# Reading a minibinder's interface with a fungal GNAT protein

The surface this binder covers runs across several of the target's β-strands and onto the helices and loops beside them. It is largely hydrophobic, with charged side chains scattered around it. The target is a GNAT family protein from Xylariales, and the binder is a 66-residue miniprotein with two short strands and three helices.

Target sequence: MSNGAFITEAGDFAAAACWELEDIHEGPRQDMNPDFVRTTRPIFTEFVENVETVKKAQLLPIAASMSQGRFWHLAMMARDPGVPYVKGAVRAILVPFMEKFTSEHQEGGPIPIWLEAGTEQAKSVYAHYGFREVGAWEVRGIKTWAMIYTGKPESSLPETMADLKN

Starting binder: MRELVFRGSRVRVYTVEELRERLVRAVVASGGPDLNGAFARILLQVLAEEGATEEEAVEEVLRYVR

The predicted pose of the binder on its target:
């Protein structure tokens, strides 16, 4: 079954992100042997349990209403530390896809976006782009924030038209 | 691979197959606190405590990314 996964990249890896289309009704991904994971990496089992708790409380009602249970997971975003900073690279790999996935005009209708931010800096970046925090937890003393984006607030006028009135 | 332009930046869109390892290497090289990848950050801390090499860390993180 195709999951609709993509990697978006700008500036020769000045920024890159992995997007995965998932279904809340299918539960947590089962790509790895769960007995192996529980034995070898119990910290991952703890992380997934926290994720699923917040998803059920906060994402499930949204995804069920908006997109028949589908959601985009921004699974990873990174910068190559050996690549110079490129202004606008993070914006370029996020904004067009946030707009596309949450658009009422895309095939199948709008689909919300979910992510787990791993630092306060990351949380602040996503909040700047319009994600809202819906939960947080700690595993091994490391805090994680769950965030959701459902689309821009409605506006009947483009910002450029407001500029023209001056 | 596909391309688009957003505010003067070229954005390349790939399927995950071959580029996933490149992304994971960037995550490992950054020491885990990327913009997203909260579990990868936690896993990398555990792997460092276990004395994993960079290549061992890449391999282990790839087990958790499709």
């Amino acid at each position: 079954m195709s999951n609709g996964a993509f990697i978006t990249e700008a500036g020769d890896f000045a920024a890159a992100a992995c997007w995965e289309l998932e279904d809340i009704h299918e539960g947590p991904r089962q790509d790895m042997n769960p007995d192996f994971v529980r034995t070898t990496r119990p910290i991952f089992t703890e992380f997934v349990e926290n994720v699923e708790t917040v998803k059920k409380a906060q994402l499930l009602p949204i995804a069920a209403s908006m997109s028949q249970g589908r959601f985009w997971h921004l699974a990873m975003m990174a910068r190559d530390p050996g690549v110079p900073y490129v202004k606008g690279a993070v914006r370029a790999i996020l904004v067009p896809f946030m707009e596309k996935f949450t658009s009422e005009h895309q095939e199948g209708g709008p689909i919300p976006i979910w992510l787990e931010a791993g630092t306060e800096q990351a949380k602040s970046v996503y909040a700047h782009y319009g994600f809202r925090e819906v939960g947080a937890w700690e595993v091994r003393g490391i805090k994680t924030w769950a965030m959701i984006y459902t689309g821009k607030p409605e506006s009947s006028l483009p910002e450029t038209m407001a500029d023209l009135k001056n | 691979m596909r391309e688009l332009v957003f505010r003067g930046s070229r954005v390349r869109v790939y399927t995950v197959e071959e580029l996933r390892e490149r992304l994971v290497r960037a995550v490992v090289a950054s020491g885990g606190p990327d913009l997203n990848g909260a579990f990868a950050r936690i896993l990398l801390q555990v792997l460092a405590e276990e004395g994993a090499t960079e290549e061992e860390a890449v391999e282990e993180v790839l087990r958790y990314v499709r």

Every structure and binding outcome here is a computer prediction, with nothing measured at the bench. Each mutant is compared with the parent sequence, meaning the best design up to that point.

## The binder's tail and first helix

Q: Might the E60D, R66I mutant be expected to bind more poorly?

A: Yes, far poorer binding is predicted. Binder Asp60 keeps the salt bridge that Glu60 makes with target Arg41. At the tail, Ile66 gives up Arg66's salt bridge with target Asp31 and lies against Cys18 and Met76 instead. Losing that charge pair may matter, but the two swaps cannot be judged separately.

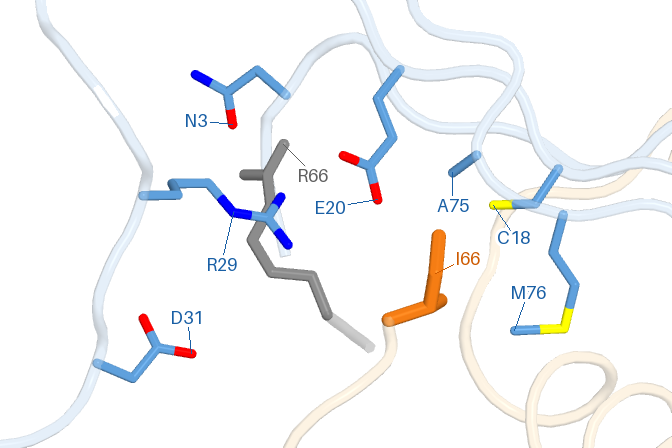
R66I near target Cys18, Asp31 and Met76, with the old side chain in gray, the new one in orange and target residues in blue. Only one of the repeated predictions is pictured each time, with dashes for its possible hydrogen bonds; the text goes by what most predictions agree on, which may be fewer bonds.

Q: Before I order L4F with A26R, does the pair hurt binding?

A: Yes, predicted binding suffers. Binder Phe4 adds target Pro96 to its Phe97 contact, and Arg26 forms a salt bridge with target Asp80. However, binder Arg22 loses its own bridge to Asp80, and Leu23 loses target Phe13 and Ala16. The new charge pair may merely replace an old one, though either swap could be responsible.

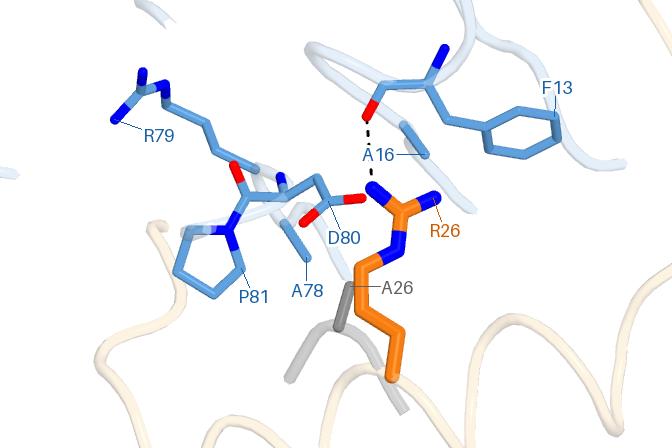
A26R beside target Phe13 and Asp80.

Q: Evaluate A26V: better binder, worse binder, or equivalent?

A: Better, by prediction. Binder Ala26 touches target Phe13 and Asp80, and valine also reaches Ala78 and Arg79. A compact, branched side chain probably fills space that alanine leaves open. A26V joins the parent sequence.

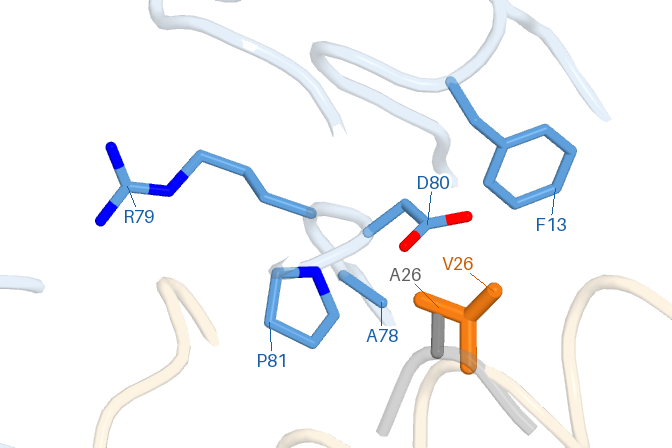
A26V among target Phe13, Ala78, Arg79 and Asp80.

## The third helix and the end of the first

Q: Could you assess whether Y64F makes a better or a worse binder?

A: A worse one is expected. Binder Phe64 still rests on target Asp31 and keeps the backbone hydrogen bond to Arg29. It also touches target Met32, but lacks the hydroxyl with which Tyr64 bonds to target Arg41. That polar link seems worth more than the added packing.

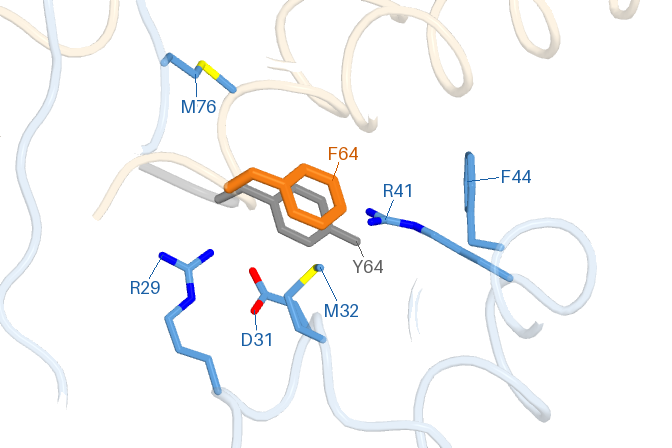
Y64F near target Arg29, Asp31, Met32 and Arg41.

Q: Might Y64V be expected to weaken binding?

A: Yes, and the predicted loss is large. Binder Val64 loses Tyr64's contacts with target Arg29, Asp31 and Arg41, touching Phe36 instead. Together with Y64F, this suggests that both the ring's reach and its hydroxyl count.

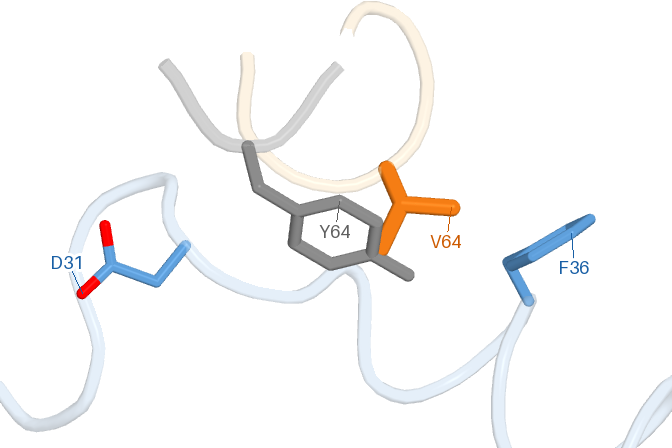
Y64V with target Asp31 and Phe36, the old binder laid onto the new pose.

Q: Before G32L goes on the order sheet, does it hurt binding?

A: Yes, badly, in the model. Neither glycine nor leucine at this binder loop position holds a lasting contact with the target, so contacts don't explain the drop. Glycine allows backbone angles that leucine disfavors, and the loop may need them.

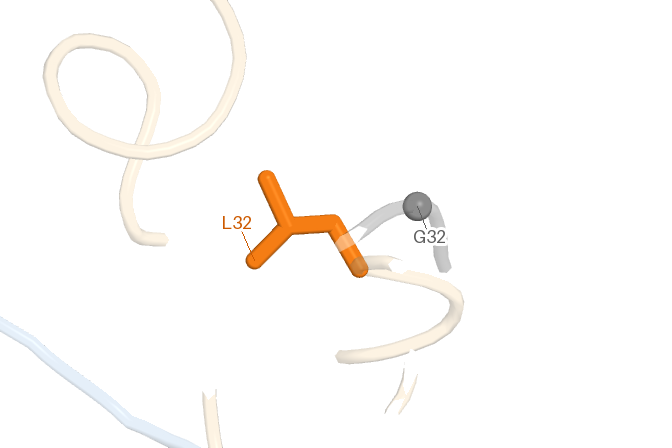
G32L, with no target residue close enough to draw.

Q: Is A29N better, worse or equivalent?

A: Worse, as computed. Binder Ala29 and Asn29 both only graze target Pro81. Farther off, the binder's second helix loses packing against target Met32, Phe44 and Ile142. Asparagine favors helices less than alanine does, so the effect may be indirect.

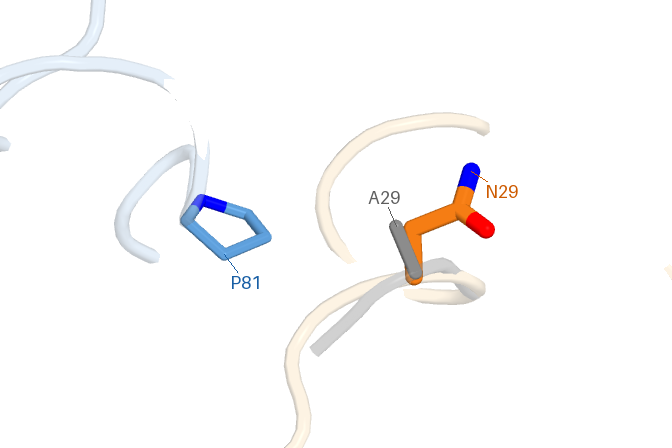
A29N next to target Pro81.

## The first helix and the neighboring strands

Q: Does L23F turn this into a better or a worse binder?

A: A better one, the model predicts. Binder Leu23 touches target Ile7 and Phe13. Phenylalanine keeps both and extends to Ala16, Ala17, Cys18 and Met76. The broad ring appears to cover this hydrophobic patch well enough to outweigh a lost salt bridge between binder Arg22 and target Asp80. L23F is carried forward.

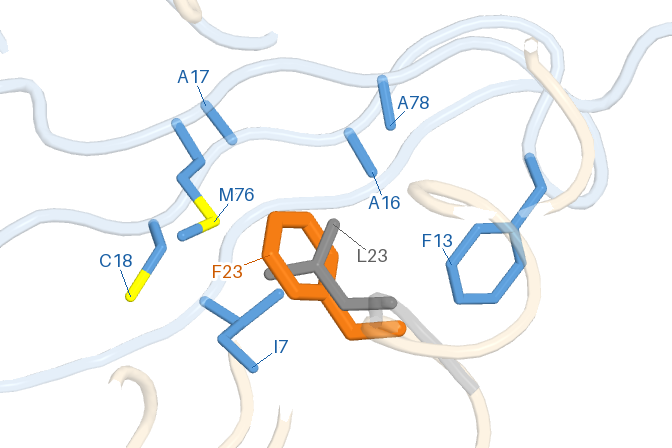
L23F against target Ile7, Phe13, Ala16, Ala17, Cys18 and Met76.

Q: Might the F6Y mutant bind more poorly?

A: No, predicted binding is similar. Either ring at binder position 6 lies against target Arg91, Ala92, Val95 and Pro96, and the hydroxyl finds no new partner. The parent sequence keeps phenylalanine.

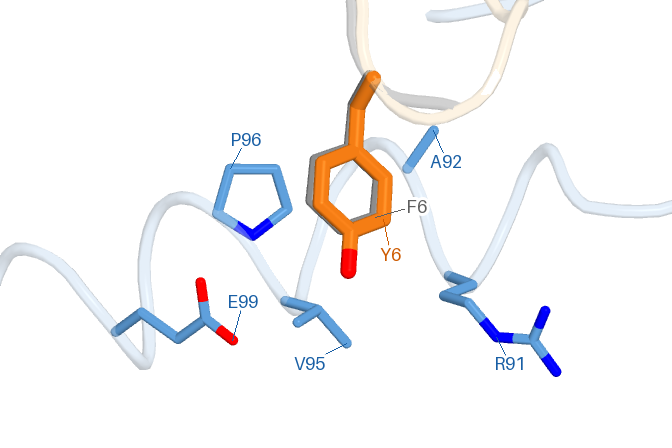
F6Y against target Arg91, Ala92, Val95 and Pro96.

Q: Before I order T15E, will it cost any binding?

A: No, it is computed to be essentially neutral. Binder Thr15 and Glu15 each just brush target Ala5, so the new charge probably has little to act on. The swap is not kept.

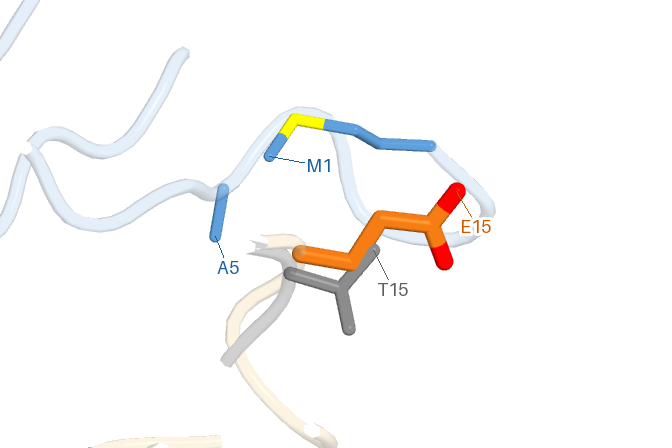
T15E near target Met1 and Ala5.

## Around the target's central strands

Q: Evaluate V65L: better, worse or equivalent?

A: Predicted to be worse. Binder Leu65 adds target Cys18 to the Met76 contact that valine makes. Meanwhile, binder Leu35 loses its packing on target Val90 and its backbone hydrogen bond to Tyr126. The extra bulk may nudge the binder out of its seat.

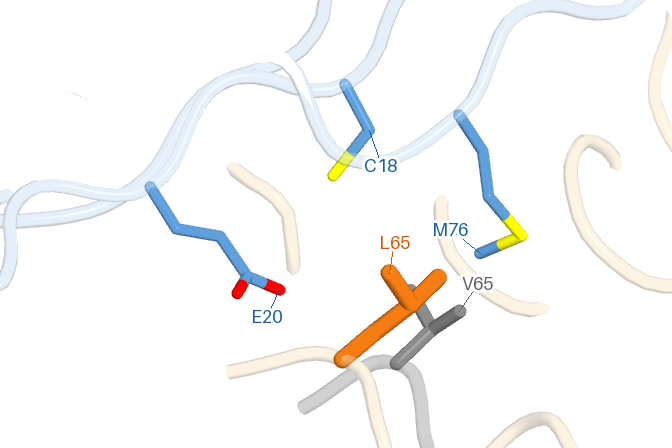
V65L beside target Cys18, Glu20 and Met76.

Q: Could you assess what F23D does to this binder?

A: It makes it a much worse binder in the prediction. Binder Phe23 spans the patch from target Ile7 to Met76, whereas Asp23 keeps no stable contact. A short, charged side chain is costly to bury and probably leaves this greasy surface uncovered.

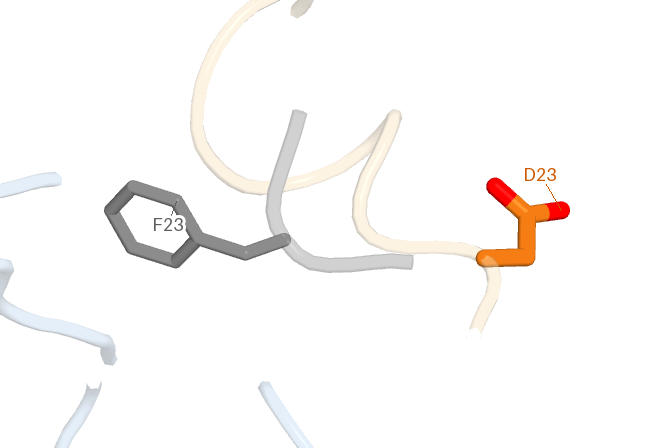
F23D, with the old binder laid onto the new pose and no target residue close enough to draw.

Q: Might the N36A, A38S mutant be expected to bind more poorly?

A: No, it should bind better. Binder Asn36 hydrogen-bonds to the backbone of target Leu74, while Ala36 instead uses its own backbone to bond with Met77 and Tyr126. Binder Ser38 gives up Ala38's packing on target Phe47, but gains a hydrogen bond to Thr144 and a backbone pairing with Glu116. Binder Leu35 also pairs with Met77's backbone.

Small side chains may let this segment settle against the target's strands, although neither swap can be credited alone. Both enter the parent sequence.

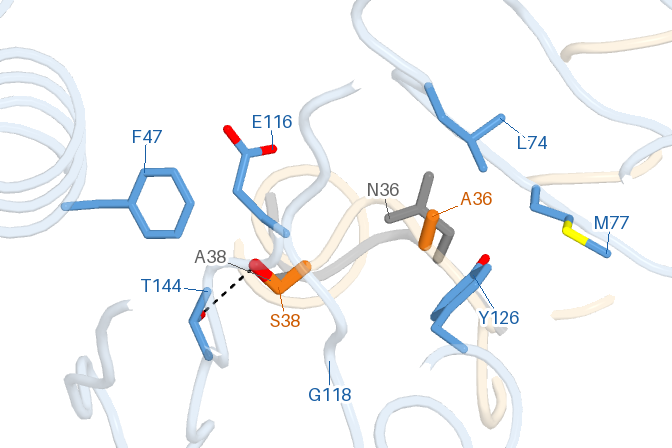
N36A and A38S near target Leu74, Met77, Glu116, Tyr126 and Thr144.

## The hairpin, first helix and tail

Q: Before I order R7Y with R10H, does the pair hurt binding?

A: Yes, binding is predicted to suffer. Binder Tyr7 stays against target Arg91 and removes Arg7's like-charge encounter with it. His10, like Arg10, only skims target Glu9 through Gly11. But binder Leu4 loses target Phe97, and binder Phe6 loses Arg91 and Val95. One or both swaps may shift the hairpin.

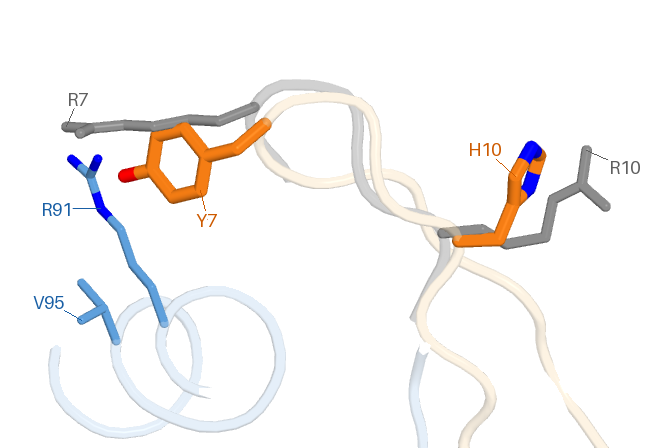
R7Y and R10H, with target Arg91 and Val95.

Q: Evaluate F6Y on the current parent sequence: better, worse or equivalent?

A: Equivalent, by prediction. Binder Tyr6 again matches phenylalanine's contacts with target Arg91, Ala92, Val95 and Pro96, suggesting that the ring does the work. Phe6 stays.

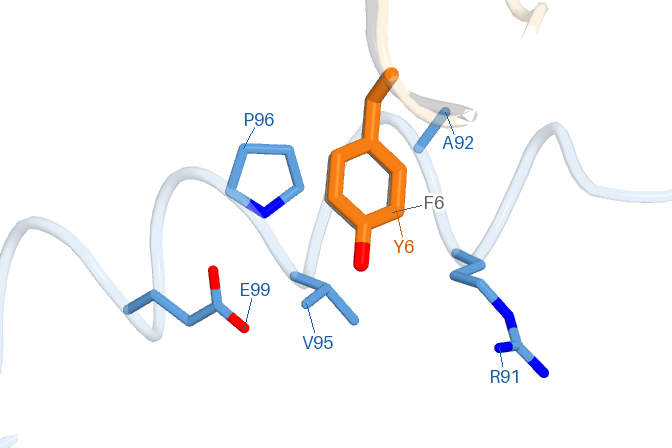
F6Y beside target Arg91, Val95, Pro96 and Glu99.

Q: Do V27K and R66P together make a better or a worse binder?

A: A far worse one is expected. Binder Lys27 trades Val27's packing on target Met76 for a touch on Ala78 and a hydrogen bond to Met77's backbone. Binder Pro66 loses the salt bridge with target Asp31 and sits by Ala5 and Glu20. Binder residues 35, 37 and 38 also lose backbone pairings with target Met77 and Glu116. That disruption could explain the drop, but it cannot be pinned on one swap.

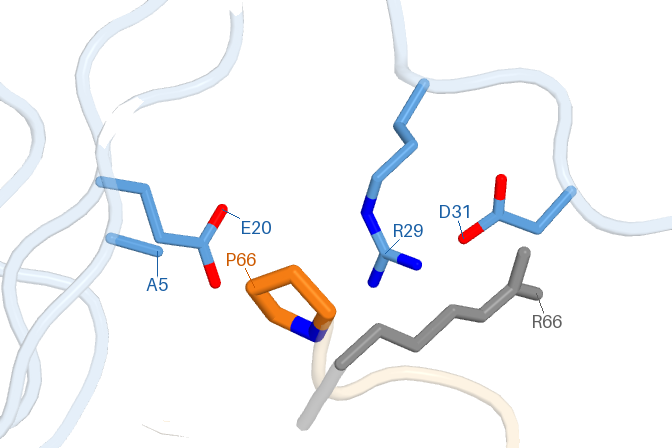
R66P with target Ala5, Glu20, Arg29 and Asp31.

Q: Might F23M be expected to bind more poorly?

A: Yes, much poorer binding is predicted. Binder Met23 retains target Ile7, Ala16, Ala17 and Met76, but misses Phe23's contacts with Phe13 and Cys18. Binder Leu35 also loses its backbone pairing with target Met77. Hydrophobicity alone seems insufficient here, and a flat, rigid ring probably fits better than a flexible chain.

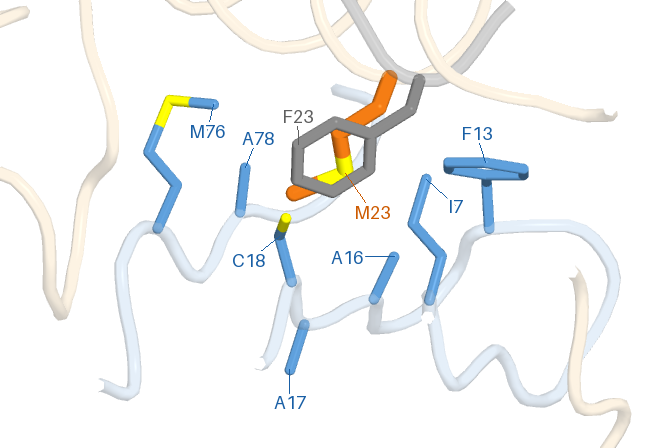
F23M among target Ile7, Phe13, Ala16, Cys18 and Met76.

## What this surface asks of a binder

The best design carries L23F, A26V, N36A and A38S. It is predicted to bind far better than the starting binder, and its interface is modelled with confidence.

Final binder: MRELVFRGSRVRVYTVEELRERFVRVVVASGGPDLAGSFARILLQVLAEEGATEEEAVEEVLRYVR

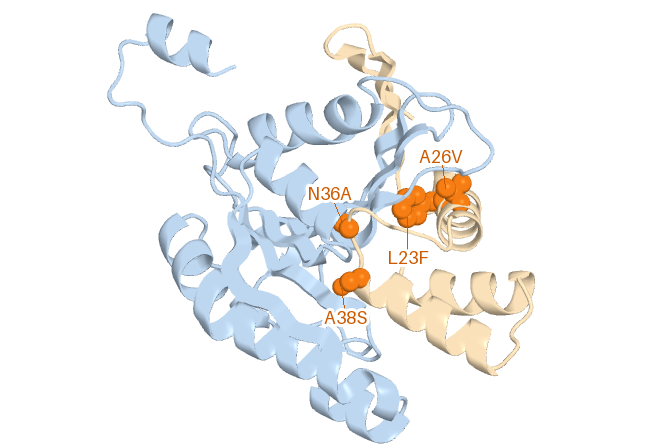
The final complex, with the target in pale blue, the binder in pale orange and side chains that differ from the start as orange spheres.

The predictions favor close-fitting hydrophobic groups on the binder's first helix: phenylalanine at 23 over target Ile7, Phe13, Cys18 and Met76, and valine at 26 beside Phe13. They favor alanine at 36 together with serine at 38, where the binder's backbone pairs with target Met77 and Glu116. Binder position 64 does best as tyrosine, bonding to target Arg41, while position 6 accepts phenylalanine or tyrosine. Binder Phe39 and Ile42 cover target Phe44 and Phe47, though no swap tests them.

The predictions argue against aspartate or methionine at binder position 23, leucine at 32 or 65, asparagine at 29, and removing Tyr64's hydroxyl or ring. Keeping binder Arg66 paired with target Asp31 also looks prudent, although it is only ever changed alongside another residue. A new contact is not enough by itself, since several mutants gain one, lose others elsewhere and are predicted to bind worse.